# A helical minibinder against a HEAT repeat protein

The target, a HEAT repeat domain-containing protein from Flavobacteriaceae: MIDIINDTFDFYQYFDKNQKKELFEPRINRIESDFLDADFQGIVFPSNFIIEENNTNFIYDENKINQTREEYLNTKITPILISLLKYEDVEYGIKSEGEKIIREQIELNCSVALNWINDLYITSFNDDKVLLGLVKIIGNIEENIISSIGQVIALASLSHRNNEIKELGVRAFENWASPKSYSILSNLNVGQGWLQDYINQVVKDLEVDLCLSL

The starting binder: SLEEVVNIIKSIAQYIKDLIEEEPDATEQIDKAIELLKFLLDKVMNSDDDDDEAKEELKEEIDAV

Co-folded model of the target and the binder:
Amino acid sequence: MIDIINDTFDFYQYFDKNQKKELFEPRINRIESDFLDADFQGIVFPSNFIIEENNTNFIYDENKINQTREEYLNTKITPILISLLKYEDVEYGIKSEGEKIIREQIELNCSVALNWINDLYITSFNDDKVLLGLVKIIGNIEENIISSIGQVIALASLSHRNNEIKELGVRAFENWASPKSYSILSNLNVGQGWLQDYINQVVKDLEVDLCLSL
Amino acid sequence: SLEEVVNIIKSIAQYIKDLIEEEPDATEQIDKAIELLKFLLDKVMNSDDDDDEAKEELKEEIDAV
Repeated sequence: MIDIINDTFDFYQYFDKNQKKELFEPRINRIESDFLDADFQGIVFPSNFIIEENNTNFIYDENKINQTREEYLNTKITPILISLLKYEDVEYGIKSEGEKIIREQIELNCSVALNWINDLYITSFNDDKVLLGLVKIIGNIEENIISSIGQVIALASLSHRNNEIKELGVRAFENWASPKSYSILSNLNVGQGWLQDYINQVVKDLEVDLCLSL
Repeated sequence: SLEEVVNIIKSIAQYIKDLIEEEPDATEQIDKAIELLKFLLDKVMNSDDDDDEAKEELKEEIDAV
């Protein structure tokens, strides 16, 4: 658990054992695929076997790959996702096209994708339709995948002016149903009102699911 | 209401403190959580609410994170 978020290579190795080679093509091969559609051809490694001549390159290449990936997400994927979130009408719990996109980006580069999701949440905070769709998707992604980014976003959603977004924030913790979700909600005091009543009900439900009270 | 938002911001700040203590190597996640926390704090501090004392107490508590 400790190293999941920090180690893109560990995440890649884990999924590679499950024969998902296309999802975990080497980053170099993925960069070449992006280069067919973009101005990244100067970054592509030669087809020759010149590997160790550039003894400082590996760290800089990884940082450059991540930066280029982040720019691609922001300029090409974000507009598509925002359009989907505004106009698709998908029931909670059903995997939408927006969710498929987000899950795909996480599988390709988890660290960059999670940062991108956080940035998108902030920049979309005042667009209720987009944020509603985004919070629905985040709450439907497994807690060990969406990680701390998802939990903080769910908490932040409780501060939103739109009650439906607040409700989706609580529902994310309810859906994850983990001991960590229980701990977060059980210590949460948002003041008297319907939101606290809902939080308290979910805490009770989680106590049953986790066998915390007998 | 302002009280709800303040309590949520405090809860996020506590979450970040726990994350730093439990997973200090998760620097990108910590930085992004702080970024979101600061975004929410900015919205509160720029609100037209007249409780400047509550806002200053919140800001002092959050700056400690």

The site is mostly helical. Binder helix 1 runs from the target's loop around Asn189 across Leu158, Leu155 and Val152, while helix 2 crosses Asn118, Ile122 and Phe125. Below, residues numbered above 100 belong to the target, and the rest to the binder.

All structures and binding outcomes here are computed, not measured. Each variant is compared with the working design, the best one so far.

## Helix 1 and neighboring contacts on helix 2

The first variant is N7F+I8F+Q29L. Binder Asn7 hydrogen-bonds to the backbone of target Asn189, Ile8 rests against Leu158, Ser159, Leu188 and Val190, and Gln29 hydrogen-bonds to Ser147 and Ser148. Computed binding goes down. Phe7 spreads over the loop, Phe8 also reaches Leu195, and Leu29 moves to Leu114 and Ile149. The added nonpolar contact may not repay the extra bulk and lost hydrogen bonds.

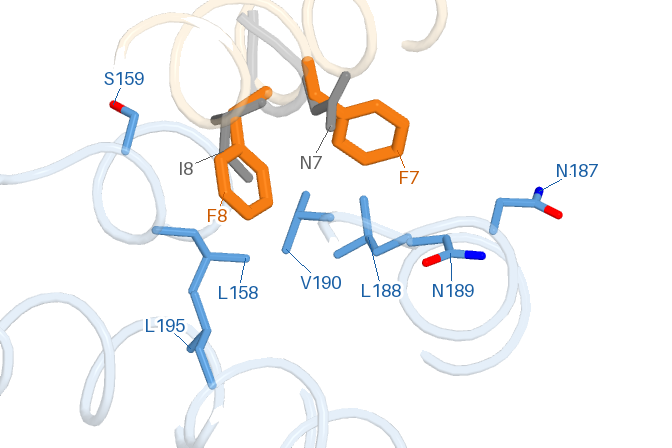
I8F and N7F near target Leu158, Asn189 and Val190, with old side chains gray, new ones orange and target residues blue. Throughout, dashed lines are the polar contacts of just the one model drawn; only those that persist from model to model count as bonds in the text.

In E4Y+V5M+Y15H, the binder exchanges Glu4, salt-bridged to target Lys166; Val5, which touches Ser159; and Tyr15, which hydrogen-bonds to Gln151 within a broad patch including Val152 and Ile184. The variant scores level with the working design and is not adopted. Tyr4 hydrogen-bonds to the Leu158 backbone, Met5 stays on Ser159, and His15 keeps only Gln151. Gains and losses may cancel.

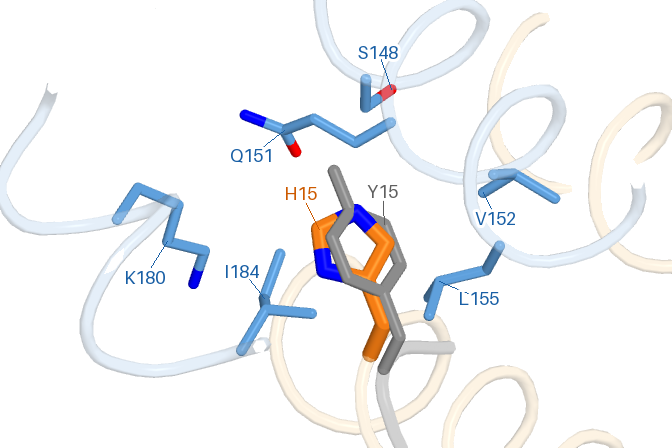
Y15H beside target Gln151, Val152 and Ile184.

I8Q+E28P+L36K alters Ile8 at target Leu158, Glu28 with its hydrogen bond to Ser111, and Leu36, nestled among Tyr121, Ile122, Val152, Ile153 and Ala156. Computed binding goes down sharply. No reliable binding arrangement emerges. Polar groups in two greasy sites and a proline within a helix are all plausible causes.

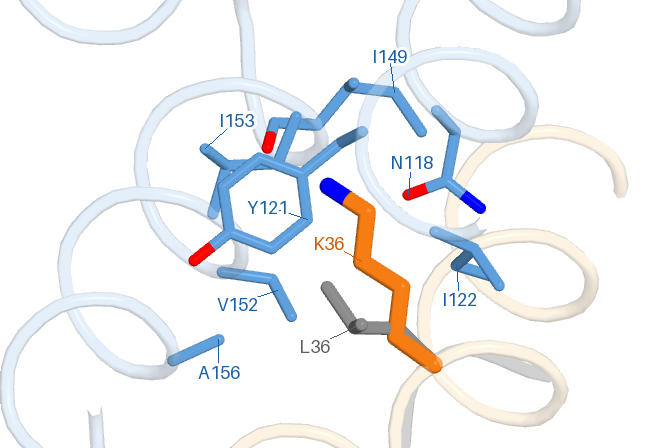
L36K laid onto the earlier design's pose, near target Tyr121, Ile122 and Val152.

Next comes Y15I+K32R+L40I. Tyr15 covers the target's Gln151 patch, Lys32 forms a salt bridge with Asp119 and a backbone hydrogen bond with Asn118, and Leu40 touches Phe125 and Ala156. Computed binding is about unchanged, so the working design stays. Ile15 retains Gln151, Val152 and Ile184, Arg32 trades the salt bridge for a hydrogen bond to Asn115, and Ile40 keeps both partners. Similar coverage probably explains the tie.

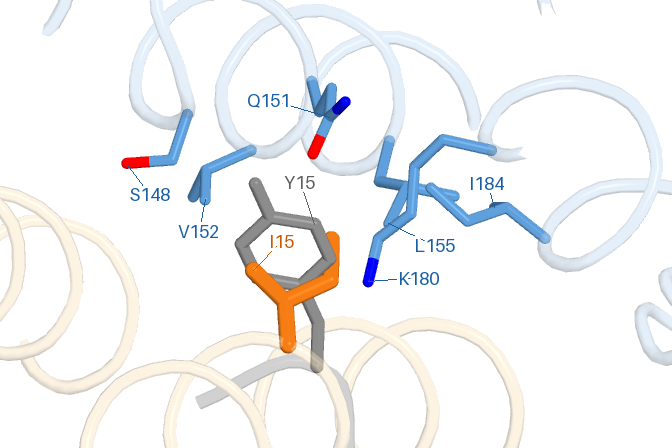
Y15I among target Gln151, Val152 and Ile184.

N7V+S11D+I12F changes Asn7 at the target loop, Ser11, which grazes Leu155 and Leu188, and Ile12, which lies on Leu155 and Ala156. This is a much poorer predicted binder. Val7 loses the hydrogen bond, Asp11 meets Leu188, and Phe12 swaps Ala156 for Val152. A charge against leucine, or a ring too large for the space over Ala156, could be responsible.

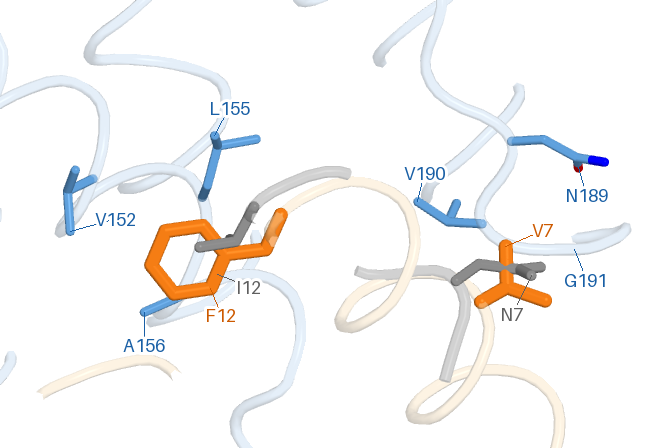
I12F and N7V with target Val152, Leu155, Ala156 and Asn189.

## Helix 2 beside target Ile122 and Phe125

In F39Q+K43L, the outgoing Phe39 covers target Ile122 and Phe125, while Lys43 lies along Phe125 and hydrogen-bonds to Asn126. The pair scores far below the working design. Gln39 hydrogen-bonds to the Ile122 backbone but leaves Phe125, and Leu43 touches only Phe125. Lost aromatic packing is a likely cost, since the Asn126 bond also disappears in both tied variants.

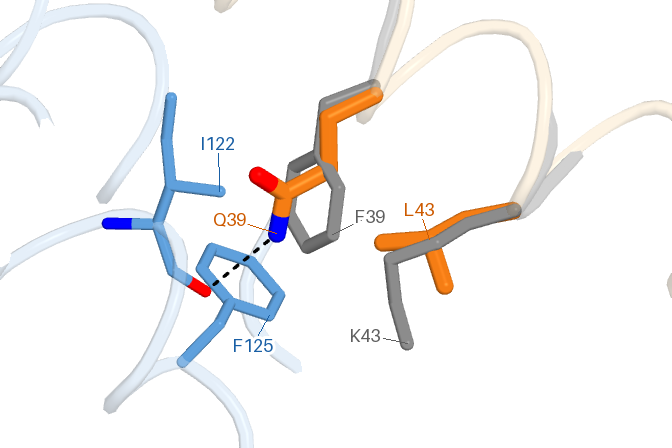
F39Q and K43L at target Ile122 and Phe125, with the old binder laid onto the new pose.

L36F+L40M+K43R replaces Leu36 in its hydrophobic pocket and the two residues, Leu40 and Lys43, that join Phe39 on target Phe125. Computed binding goes down steeply. Phe36 keeps its partners and adds Asn118, from which binder Lys32 detaches. Met40 loses Phe125, and Arg43 loses Asn126. Larger side chains may crowd this stretch.

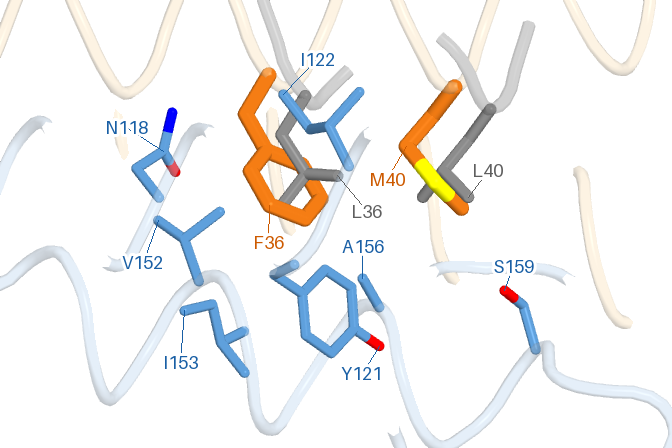
L36F and L40M near target Asn118, Ile122, Val152 and Ala156.

## The flanks at target Ser159 and Asp119

V5A+I12M+K32Q involves Val5 on target Ser159, Ile12 on Leu155 and Ala156, and Lys32 with its bridge to Asp119. It is a poorer predicted binder. Ala5 hardly reaches Ser159, Met12 keeps both partners, and Gln32 retains the backbone hydrogen bond but not the bridge. Arg32 also lacks that bridge, so thinner packing or the missing positive charge is the likelier explanation.

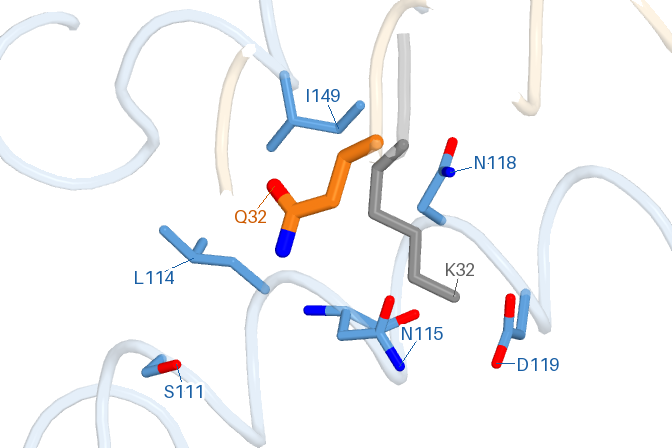
K32Q beside target Asn115, Asn118 and Asp119.

With I8R+S11V+K43W, the replacements fall on Ile8 at target Leu158 and Val190, the lightly engaged Ser11, and Lys43 at Phe125 and Asn126. The result scores well below the working design. Val11 touches Leu188, and Trp43 only Phe125. Arg8 hydrogen-bonds to the backbones of Leu158 and Val190, but sits near Lys166, whose bridge to binder Glu4 disappears. Repulsion between the positive charges may contribute.

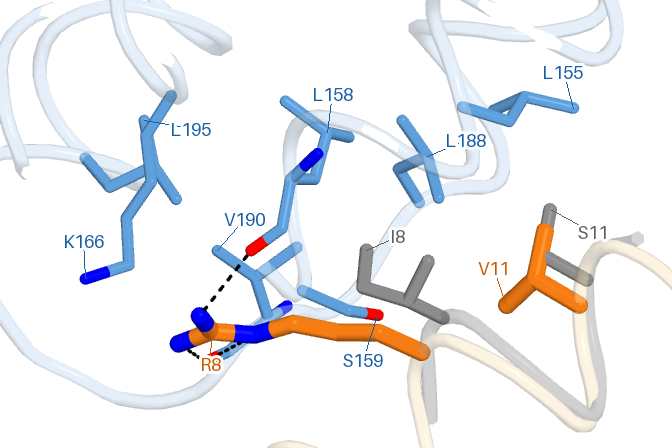
I8R and S11V near target Leu158, Lys166, Leu188 and Val190.

## The surface around target Val152

Y15F+A33F removes the hydroxyl from Tyr15, the hydrogen-bond partner of target Gln151, and enlarges Ala33, which touches only Val152. Computed binding goes up, and this becomes the working design. Phe15 keeps most of its patch, while Phe33 spans Ser148, Ile149 and Val152. Binder Gln29 loses its hydrogen bonds, as does Glu28 with Ser111. Filling spare room at position 33 plausibly outweighs this, although neither replacement is tested alone.

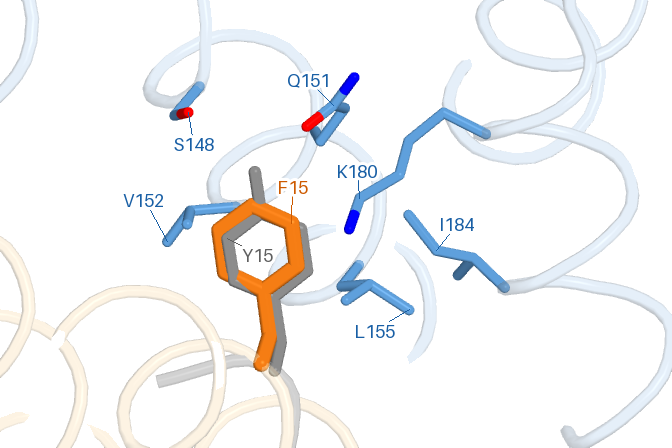
Y15F among target Ser148, Gln151, Val152 and Ile184.

V5E+F15Y+L36A changes Val5 at target Ser159, returns Phe15 on the Gln151 patch to tyrosine, and shortens Leu36, now against Tyr121, Ile122 and Val152. Computed binding goes down a long way. The binder shifts: Glu5 just brushes Ser159 and Arg161, Tyr15 holds only Leu155 and Ile184, and Ala36 scarcely meets Val152. Since tyrosine is accommodated in the starting design, the emptied pocket at position 36 is a stronger suspect.

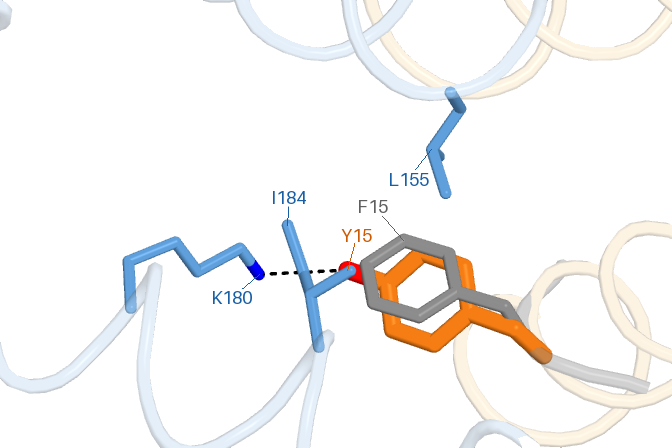
F15Y near target Leu155, Lys180 and Ile184, with the old binder laid onto the new pose.

## The target's Asn189 loop and the face under helix 2

N7K+I8L replaces Asn7, bonded to the target's Asn189 backbone, and Ile8, which contacts Leu158, Ser159 and Val190. The variant is a far poorer predicted binder. Lys7 only skims Asn189, Leu8 loses Val190, and binder Glu4 and Val5 part from Lys166 and Ser159. Leucine branches farther from the backbone than isoleucine, which may seat this end of the helix differently.

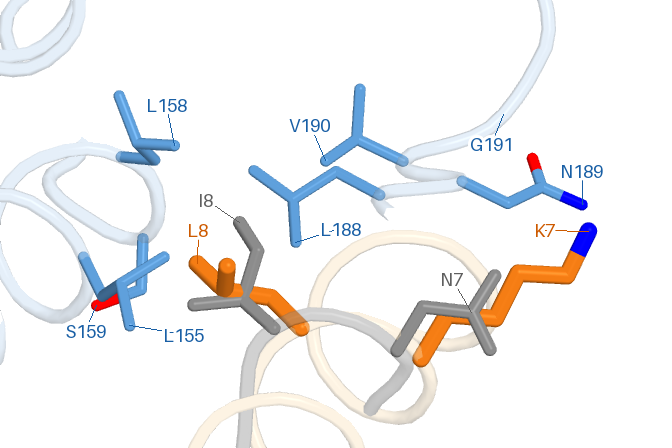
I8L and N7K near target Leu158, Ser159, Asn189 and Val190.

E4S+K32Y+L36Q exchanges Glu4 and Lys32, bridged to target Lys166 and Asp119, along with Leu36 beside Ile122. It scores far below the working design. The complex cannot be modelled with confidence. Each bridge is absent from one tied variant, which casts suspicion on polar Gln36 or bulky Tyr32, though losing both bridges could also matter.

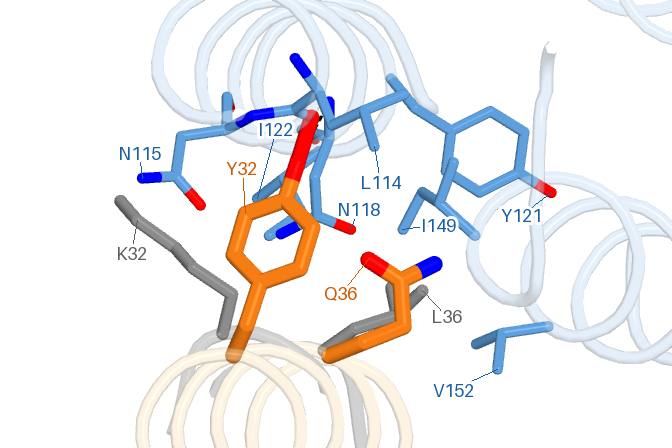
L36Q and K32Y with target Asn118, Tyr121, Ile122 and Val152.

In N7L+K43W, the outgoing Asn7 and Lys43 hydrogen-bond to target Asn189 and Asn126, at opposite ends of the site. Computed binding goes down markedly. Leu7 lies against Asn189 and Val190, and Trp43 against Phe125. Both hydrogen bonds are gone, but the contacts otherwise do little to explain so large a drop.

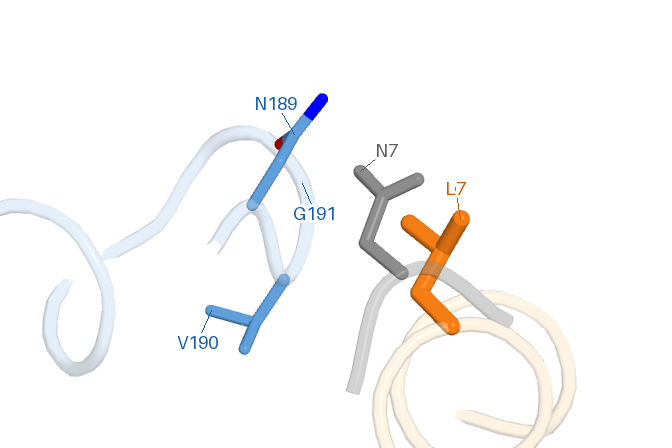
N7L beside target Asn189, Val190 and Gly191.

L19P+F39S alters Leu19, at the very edge of target Ser148, and Phe39, which covers Ile122 and Phe125. A much poorer predicted binder results. It has no dependable placement on the target. Proline may distort helix 1, and serine is probably too small and polar to stand in for the ring.

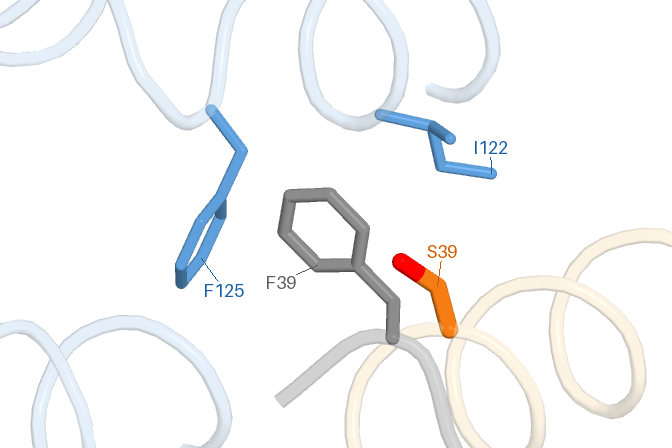
F39S beside target Ile122 and Phe125.

N7K+F33Y+D52N changes Asn7 at target Asn189, Phe33 on Ser148, Ile149 and Val152, and Asp52, a helix 3 residue with no consistent target contact. This variant scores above the working design and replaces it. Lys7 rests on Val190, Asn52 remains uninvolved, and Tyr33 keeps the ring's contacts while adding a hydrogen bond to the Ile149 backbone. That bond is a plausible source of the gain, though it is not isolated. Lys7 is evidently acceptable here, which points to Leu8 in the earlier N7K+I8L decline.

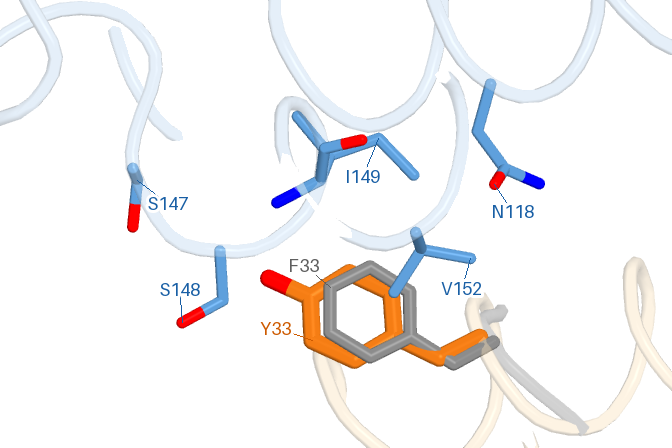
F33Y among target Ser148, Ile149 and Val152.

## The interface as a whole

The best design overall carries N7K+Y15F+A33Y+D52N and is a better predicted binder than the start, with a confidently modelled interface.

Its sequence: SLEEVVKIIKSIAQFIKDLIEEEPDATEQIDKYIELLKFLLDKVMNSDDDDNEAKEELKEEIDAV

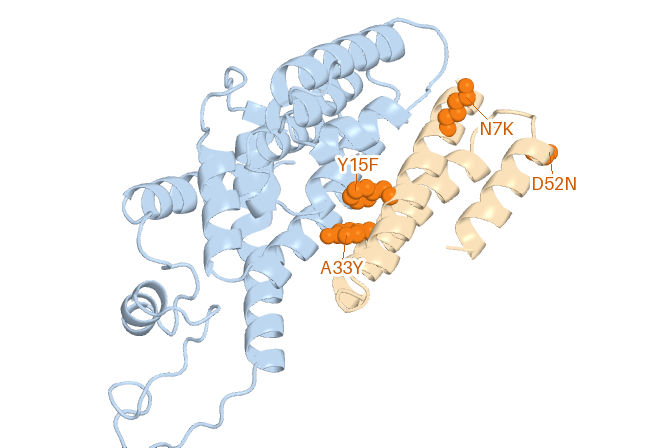
The final complex, with the target pale blue, the binder pale orange and side chains that differ from the start as orange spheres.

The predictions favor a nonpolar core of closely fitted shapes: binder Ile8 on target Leu158 and Val190, Ile12 on Leu155 and Ala156, Leu36 between Ile122 and Val152, and Phe39 on Ile122 and Phe125. Every variant altering one of these scores lower, although always with other replacements present.

Around target Val152, the predictions favor aromatic rings: phenylalanine at binder position 15, which also tolerates histidine or isoleucine, and tyrosine at 33, able to hydrogen-bond to the Ile149 backbone. They also favor leucine or isoleucine at 40, a long positive side chain at 32, and lysine at 43. Position 7 can hold asparagine or lysine.

The changes to avoid, on this computed evidence, are polar or charged groups in the core, enlarging or shrinking Leu36, hydrophobic replacements at 7 and 43, and prolines within the helices.